# Reading a minibinder's interface with a sigma factor, edit by edit

The surface that the binder covered on its target, a probable RNA polymerase sigma-H factor from Lentisphaera, was built from several helices and their adjoining loops. It mixed aromatic and aliphatic side chains with polar groups and accessible backbone. All structures and binding changes described here are computational predictions, and none was observed in an experiment.

Target sequence: MFTTRRTLLQKLNMGSQVAWDDFDQTYRKLILLRGRDRGLSNDELDDLVQIVLINIFKSNSIFKYDGSKGRFRDYLKTIIDRRSFDLIRKRKNALESLNELGDKGIVLSSDDHEVAEKHWEEEWQKHLLEQAIEYISAEVQPQSITIFRMLAQDHMAPEQVAEELDINVDAVYVVKHRMMKRIKPVLKQLDN

Starting minibinder, 64 residues: MSSEELIKKLFSLADEIKEYSEAGDKKGVKETLKEIEETYSEIPENAQFPFYFLLYLRLKKEYS

The binder relied mainly on two helices. Helix 1 lay against target F63 and the stretch from S16 to A19. Helix 3 met the target's D22, F23, Y27 and I62, and extended to Q131, Y135 and L190. The loop leading into helix 3 ran beside target residues Y65 to G67.

Every edit was made in the binder. Each candidate was built from, and compared with, the best design so far, called the reference.

## E4Y and A14W

In terms of predicted binding, E4Y with A14W was a large step backward from the reference. In helix 1, E4 had rested against target F63, and A14 against target V18. The candidate could not be placed reliably on the target, so its contacts were unknown. Tryptophan may have been too bulky for a space that suited alanine, but the two edits could not be separated.

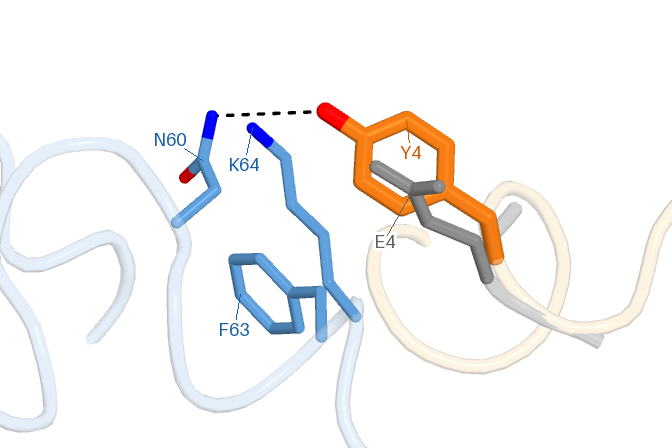
E4Y beside target N60, F63 and K64, with the old side chain gray, the new one orange and target residues blue, as in the other close-ups. The close-ups each come from a single predicted structure, whose polar contacts are dashed; only those that persist from model to model count as bonds in the text.

## L55H

With L55H present, the binder's hold on the target was predicted to loosen. L55, in helix 3, had touched target D22. Histidine kept that contact, added a hydrogen bond to D22 and reached target V18 and A19. Burying a polar ring beside those nonpolar residues may have cost more than the bond returned. Extra contacts alone did not make a better design.

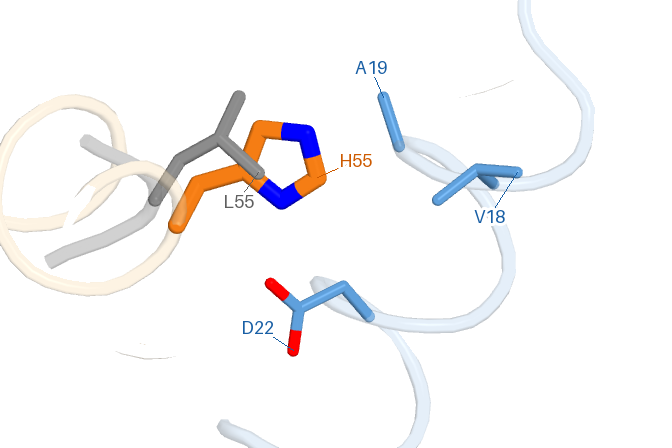
L55H with target V18, A19 and D22.

## F51R and R58K

Computed affinity decreased following F51R and R58K, both in helix 3. F51 had nestled among target A19, D22, F23, Y27 and I62. R58 had formed a salt bridge with target D22 and hydrogen bonds to T26 and Q131. The candidate settled in a different pose, with R51 hydrogen bonding to target H155 and K58 lying against E121. Either a charge in the largely nonpolar pocket or the loss of arginine's branched bonding group could have displaced it.

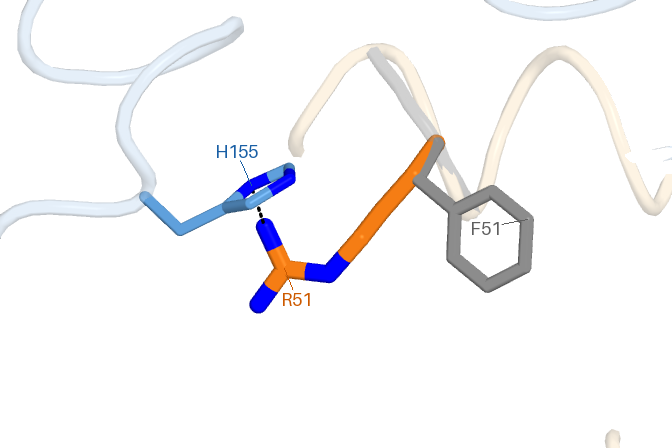
F51R near target H155, with the old binder laid onto the new pose.

## F53I

In this binder, F53I boosted predicted binding. Both the old ring and the new isoleucine in helix 3 lay against target Q189 and L190, while binder F11 lost contact with target I62. A compact, branched side chain may have fitted better there, though the contacts did not explain the gain. F53I was carried forward into the new reference.

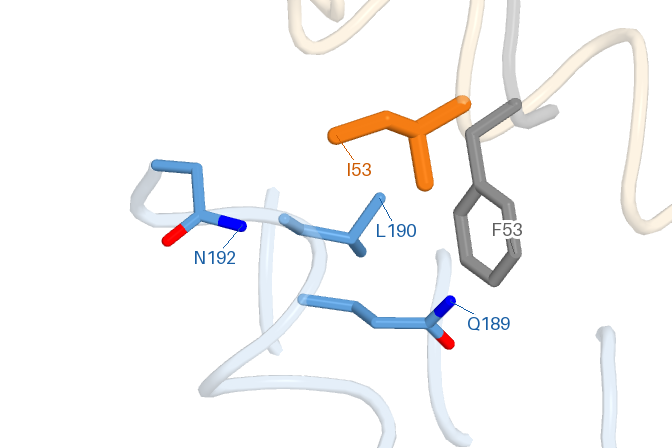
F53I with target Q189, L190 and N192.

## F51Q

Modelling F51Q suggested poorer binding to the target. Glutamine touched target F23 and F72, but gave up phenylalanine's contacts with A19, D22, Y27 and I62, along with a backbone hydrogen bond to Y27. Elsewhere, binder F11 regained target I62, and binder K61 bonded to the backbone of target E134. Those additions apparently could not make up for replacing a broad ring with a slim, polar side chain in the pocket.

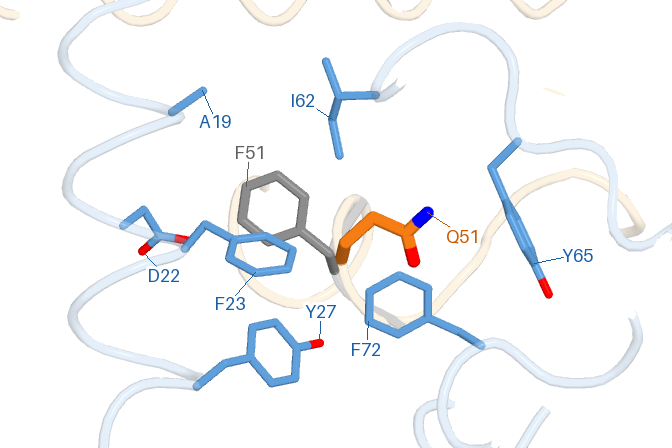
F51Q among target A19, D22, F23, Y27, I62, Y65 and F72.

## N46E and F49L

The candidate with N46E and F49L showed improved binding in the prediction. Both positions sat in the loop before helix 3. N46 had only grazed target G67, whereas E46 formed a backbone-to-backbone hydrogen bond with it. L49 kept phenylalanine's contacts with target Y65 and D66 and also reached F72, while binder F51 lost target I62.

The new bond involved the main chain, so it suggested a better-seated loop without showing any need for glutamate's charge. Neither edit could be credited alone, and both entered the reference.

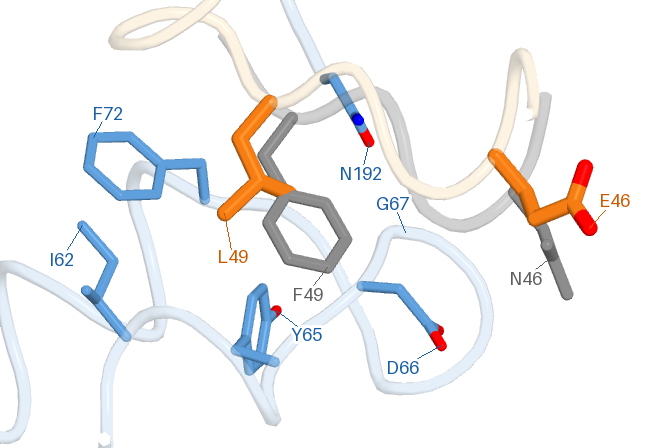
F49L and N46E with target I62, Y65, D66, G67, F72 and N192.

## K61L

For computed binding, K61L was a step backward. Near the end of helix 3, K61 had brushed target E134, S137 and A138. Leucine settled against A138, and a distant salt bridge appeared between binder E19 and target R6. Lysine may have better suited this partly polar edge, with acidic E134 nearby. The reference stayed as it was.

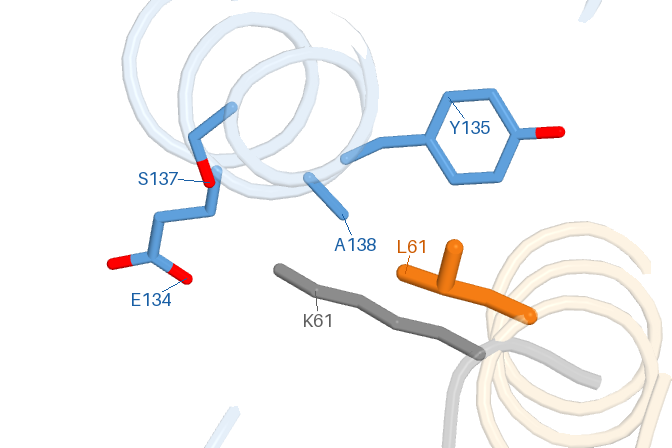
K61L with target E134, Y135, S137 and A138.

## S3A

With S3A in place, the binder's grip was expected to stay about the same. At the start of helix 1, neither serine nor alanine made a lasting contact with the target, which fitted the neutral result. The salt bridge from binder E19 to target R6 appeared again without evident benefit. S3A was not kept.

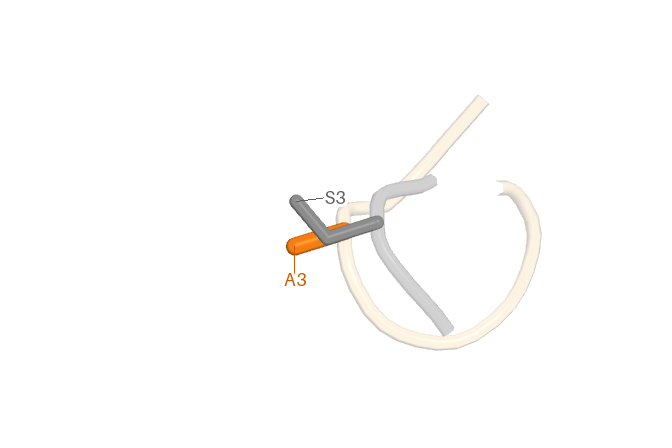
S3A, with no target residue close enough to be drawn.

## Y52E

Predicted affinity fell sharply following Y52E. In helix 3, Y52 had both leaned on target I62 and hydrogen bonded to its backbone. With glutamate, no dependable binding arrangement emerged. The shorter, charged side chain probably could not replace either the ring's nonpolar surface or the reach of its hydroxyl.

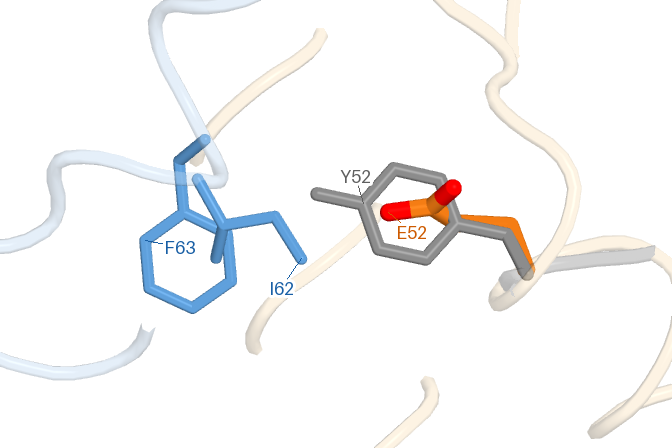
Y52E beside target I62 and F63, with the candidate laid onto the earlier design's pose.

## D15N and Y52L

Together, D15N and Y52L greatly reduced modelled binding. In helix 1, N15 preserved aspartate's hydrogen bonds to target S16 and the backbone of Q17 and V18, though it no longer lay against V18. L52 lost tyrosine's hold on target I62 and found no stable partner. Binder R58 gained a salt bridge to target E134.

Losing tyrosine was a plausible cause, given the Y52E result. However, removing the charge of D15 could also have weakened its bonds to the target's backbone.

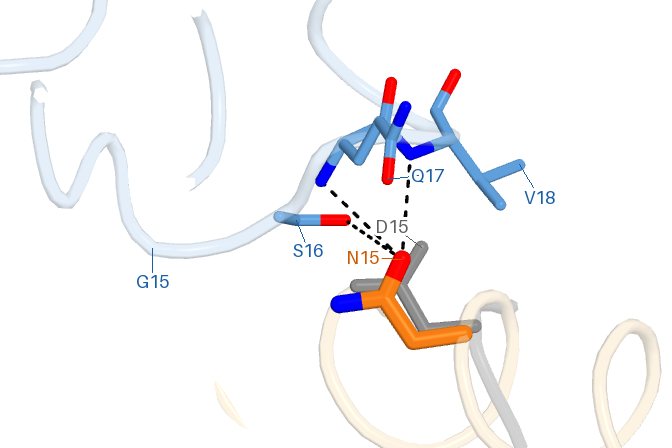
D15N with target G15, S16, Q17 and V18.

## E4R

The calculation for E4R suggested poorer binding. Arginine touched target F63 just as glutamate had, but the backbone bond between binder E46 and target G67 disappeared. Reversing the charge near target K64 may have been unfavorable, although the local contacts did not establish a cause.

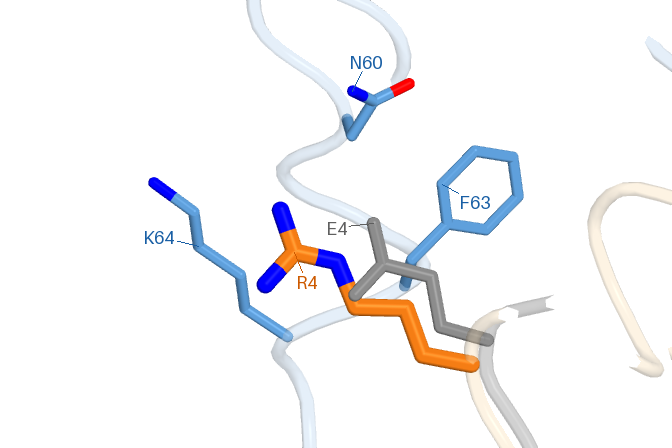
E4R with target N60, F63 and K64.

## K8L

The K8L candidate showed reduced predicted binding. From helix 1, K8 had spanned target N60 and F63, while leucine reached only F63. Binder F51 regained target I62. Lysine's long carbon chain and charged tip may have matched this mixed aromatic and polar surface better than a purely nonpolar group.

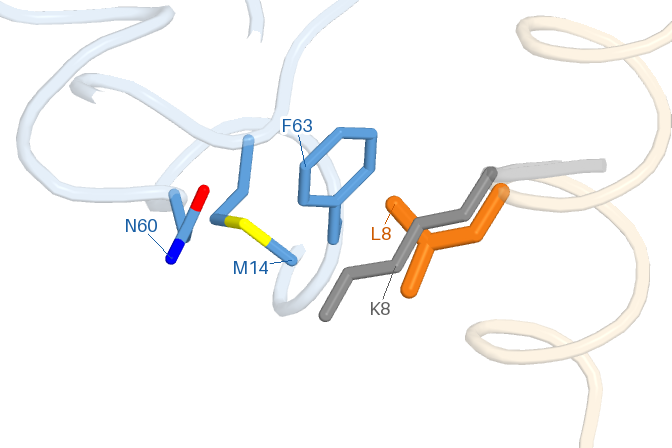
K8L with target M14, N60 and F63.

## I7T

As modelled, I7T was a setback relative to the reference. Both residues touched target F63 from helix 1, but threonine is smaller and more polar, and probably covered the ring less effectively. The design ranked lower even though binder E19 paired with target R6 and binder F51 touched target I62.

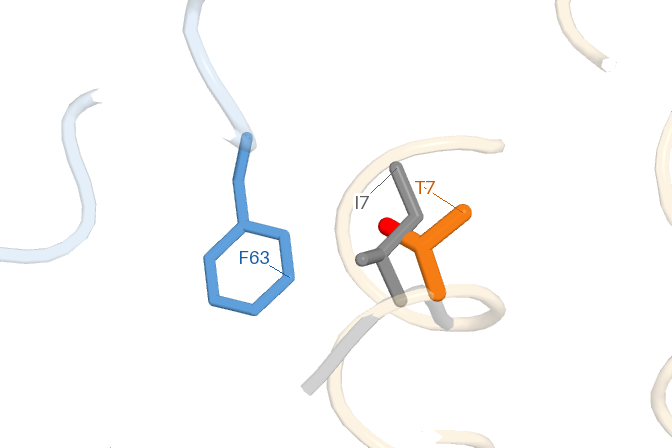
I7T beside target F63.

## L57H

With L57H present, the binder's hold was predicted to tighten. L57, in helix 3, had rested against target Y135. Histidine preserved that contact and added a hydrogen bond to the backbone of Y135, while neighboring binder R58 gained a salt bridge to target E134.

The ring seemed to supply both surface contact and a well-placed polar group. The contrast with L55H showed that the same substitution could fare differently depending on its surroundings. L57H joined the reference.

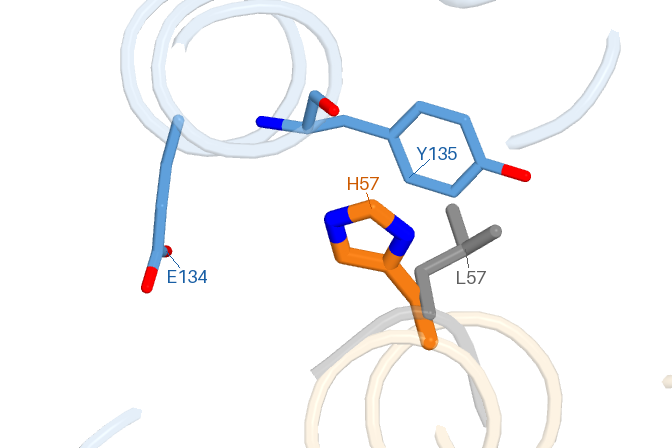
L57H with target E134 and Y135.

## A14P and F51K

Computed affinity dropped steeply following A14P and F51K. A14 had touched target V18, and F51 had sat among target A19, D22, F23, Y27 and F57. The prediction gave no trustworthy placement for the candidate. Proline could have disrupted helix 1, and lysine would have brought a charge into an aromatic pocket. Either might have sufficed, and neither edit was kept.

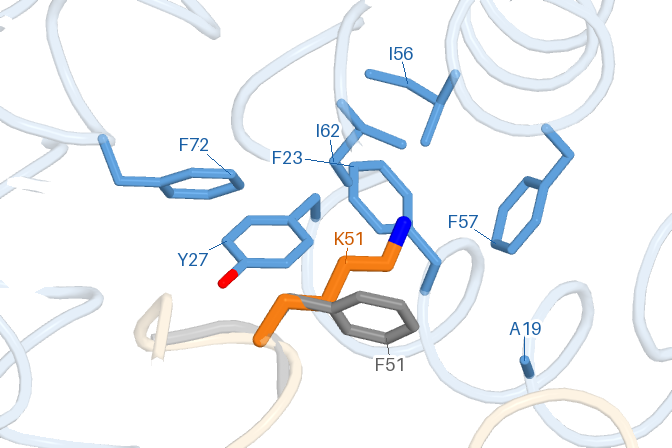
F51K among target A19, F23, Y27, I56, F57, I62 and F72, with the candidate laid onto the earlier design's pose.

## The final design

The best design overall carried F53I, N46E, F49L and L57H. Its predicted binding was far better than that of the starting design, and its interface was modelled with confidence.

Final sequence: MSSEELIKKLFSLADEIKEYSEAGDKKGVKETLKEIEETYSEIPEEAQLPFYILLYHRLKKEYS

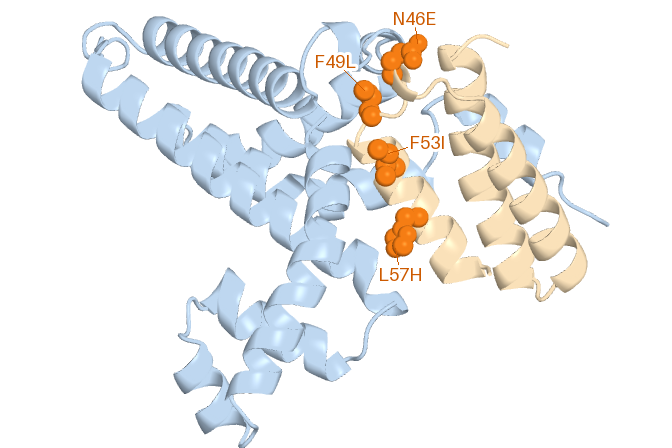
The final complex, with the target pale blue, the binder pale orange and side chains that differ from the start as orange spheres.

## What this target wants from a binder

In helix 3, the predictions favored aromatic anchors: binder F51 in the pocket by target F23 and Y27, and binder Y52 reaching the backbone of target I62. Around them, they favored compact, nonpolar I53 against target L190, leucine at position 55, and hydrogen-bonding H57 at target Y135. Binder R58 linked target D22, T26, Q131 and E134, though it was never edited alone. In the loop, E46 and L49 were favored as a pair.

In helix 1, the favored designs kept nonpolar I7, acidic E4 and long, charged K8 around target F63. They also kept small A14 and hydrogen-bonding D15 near target V18, both edited only in pairs. Binder F11 contacted target S16, A19, F57 and F63 but went untested.

The predictions argued against polar or charged replacements for the aromatic anchors, and against swapping binder K8 or K61 for leucine. Bulk or proline at binder position 14 also looked risky. Added hydrogen bonds looked most useful where they complemented an existing fit to the target.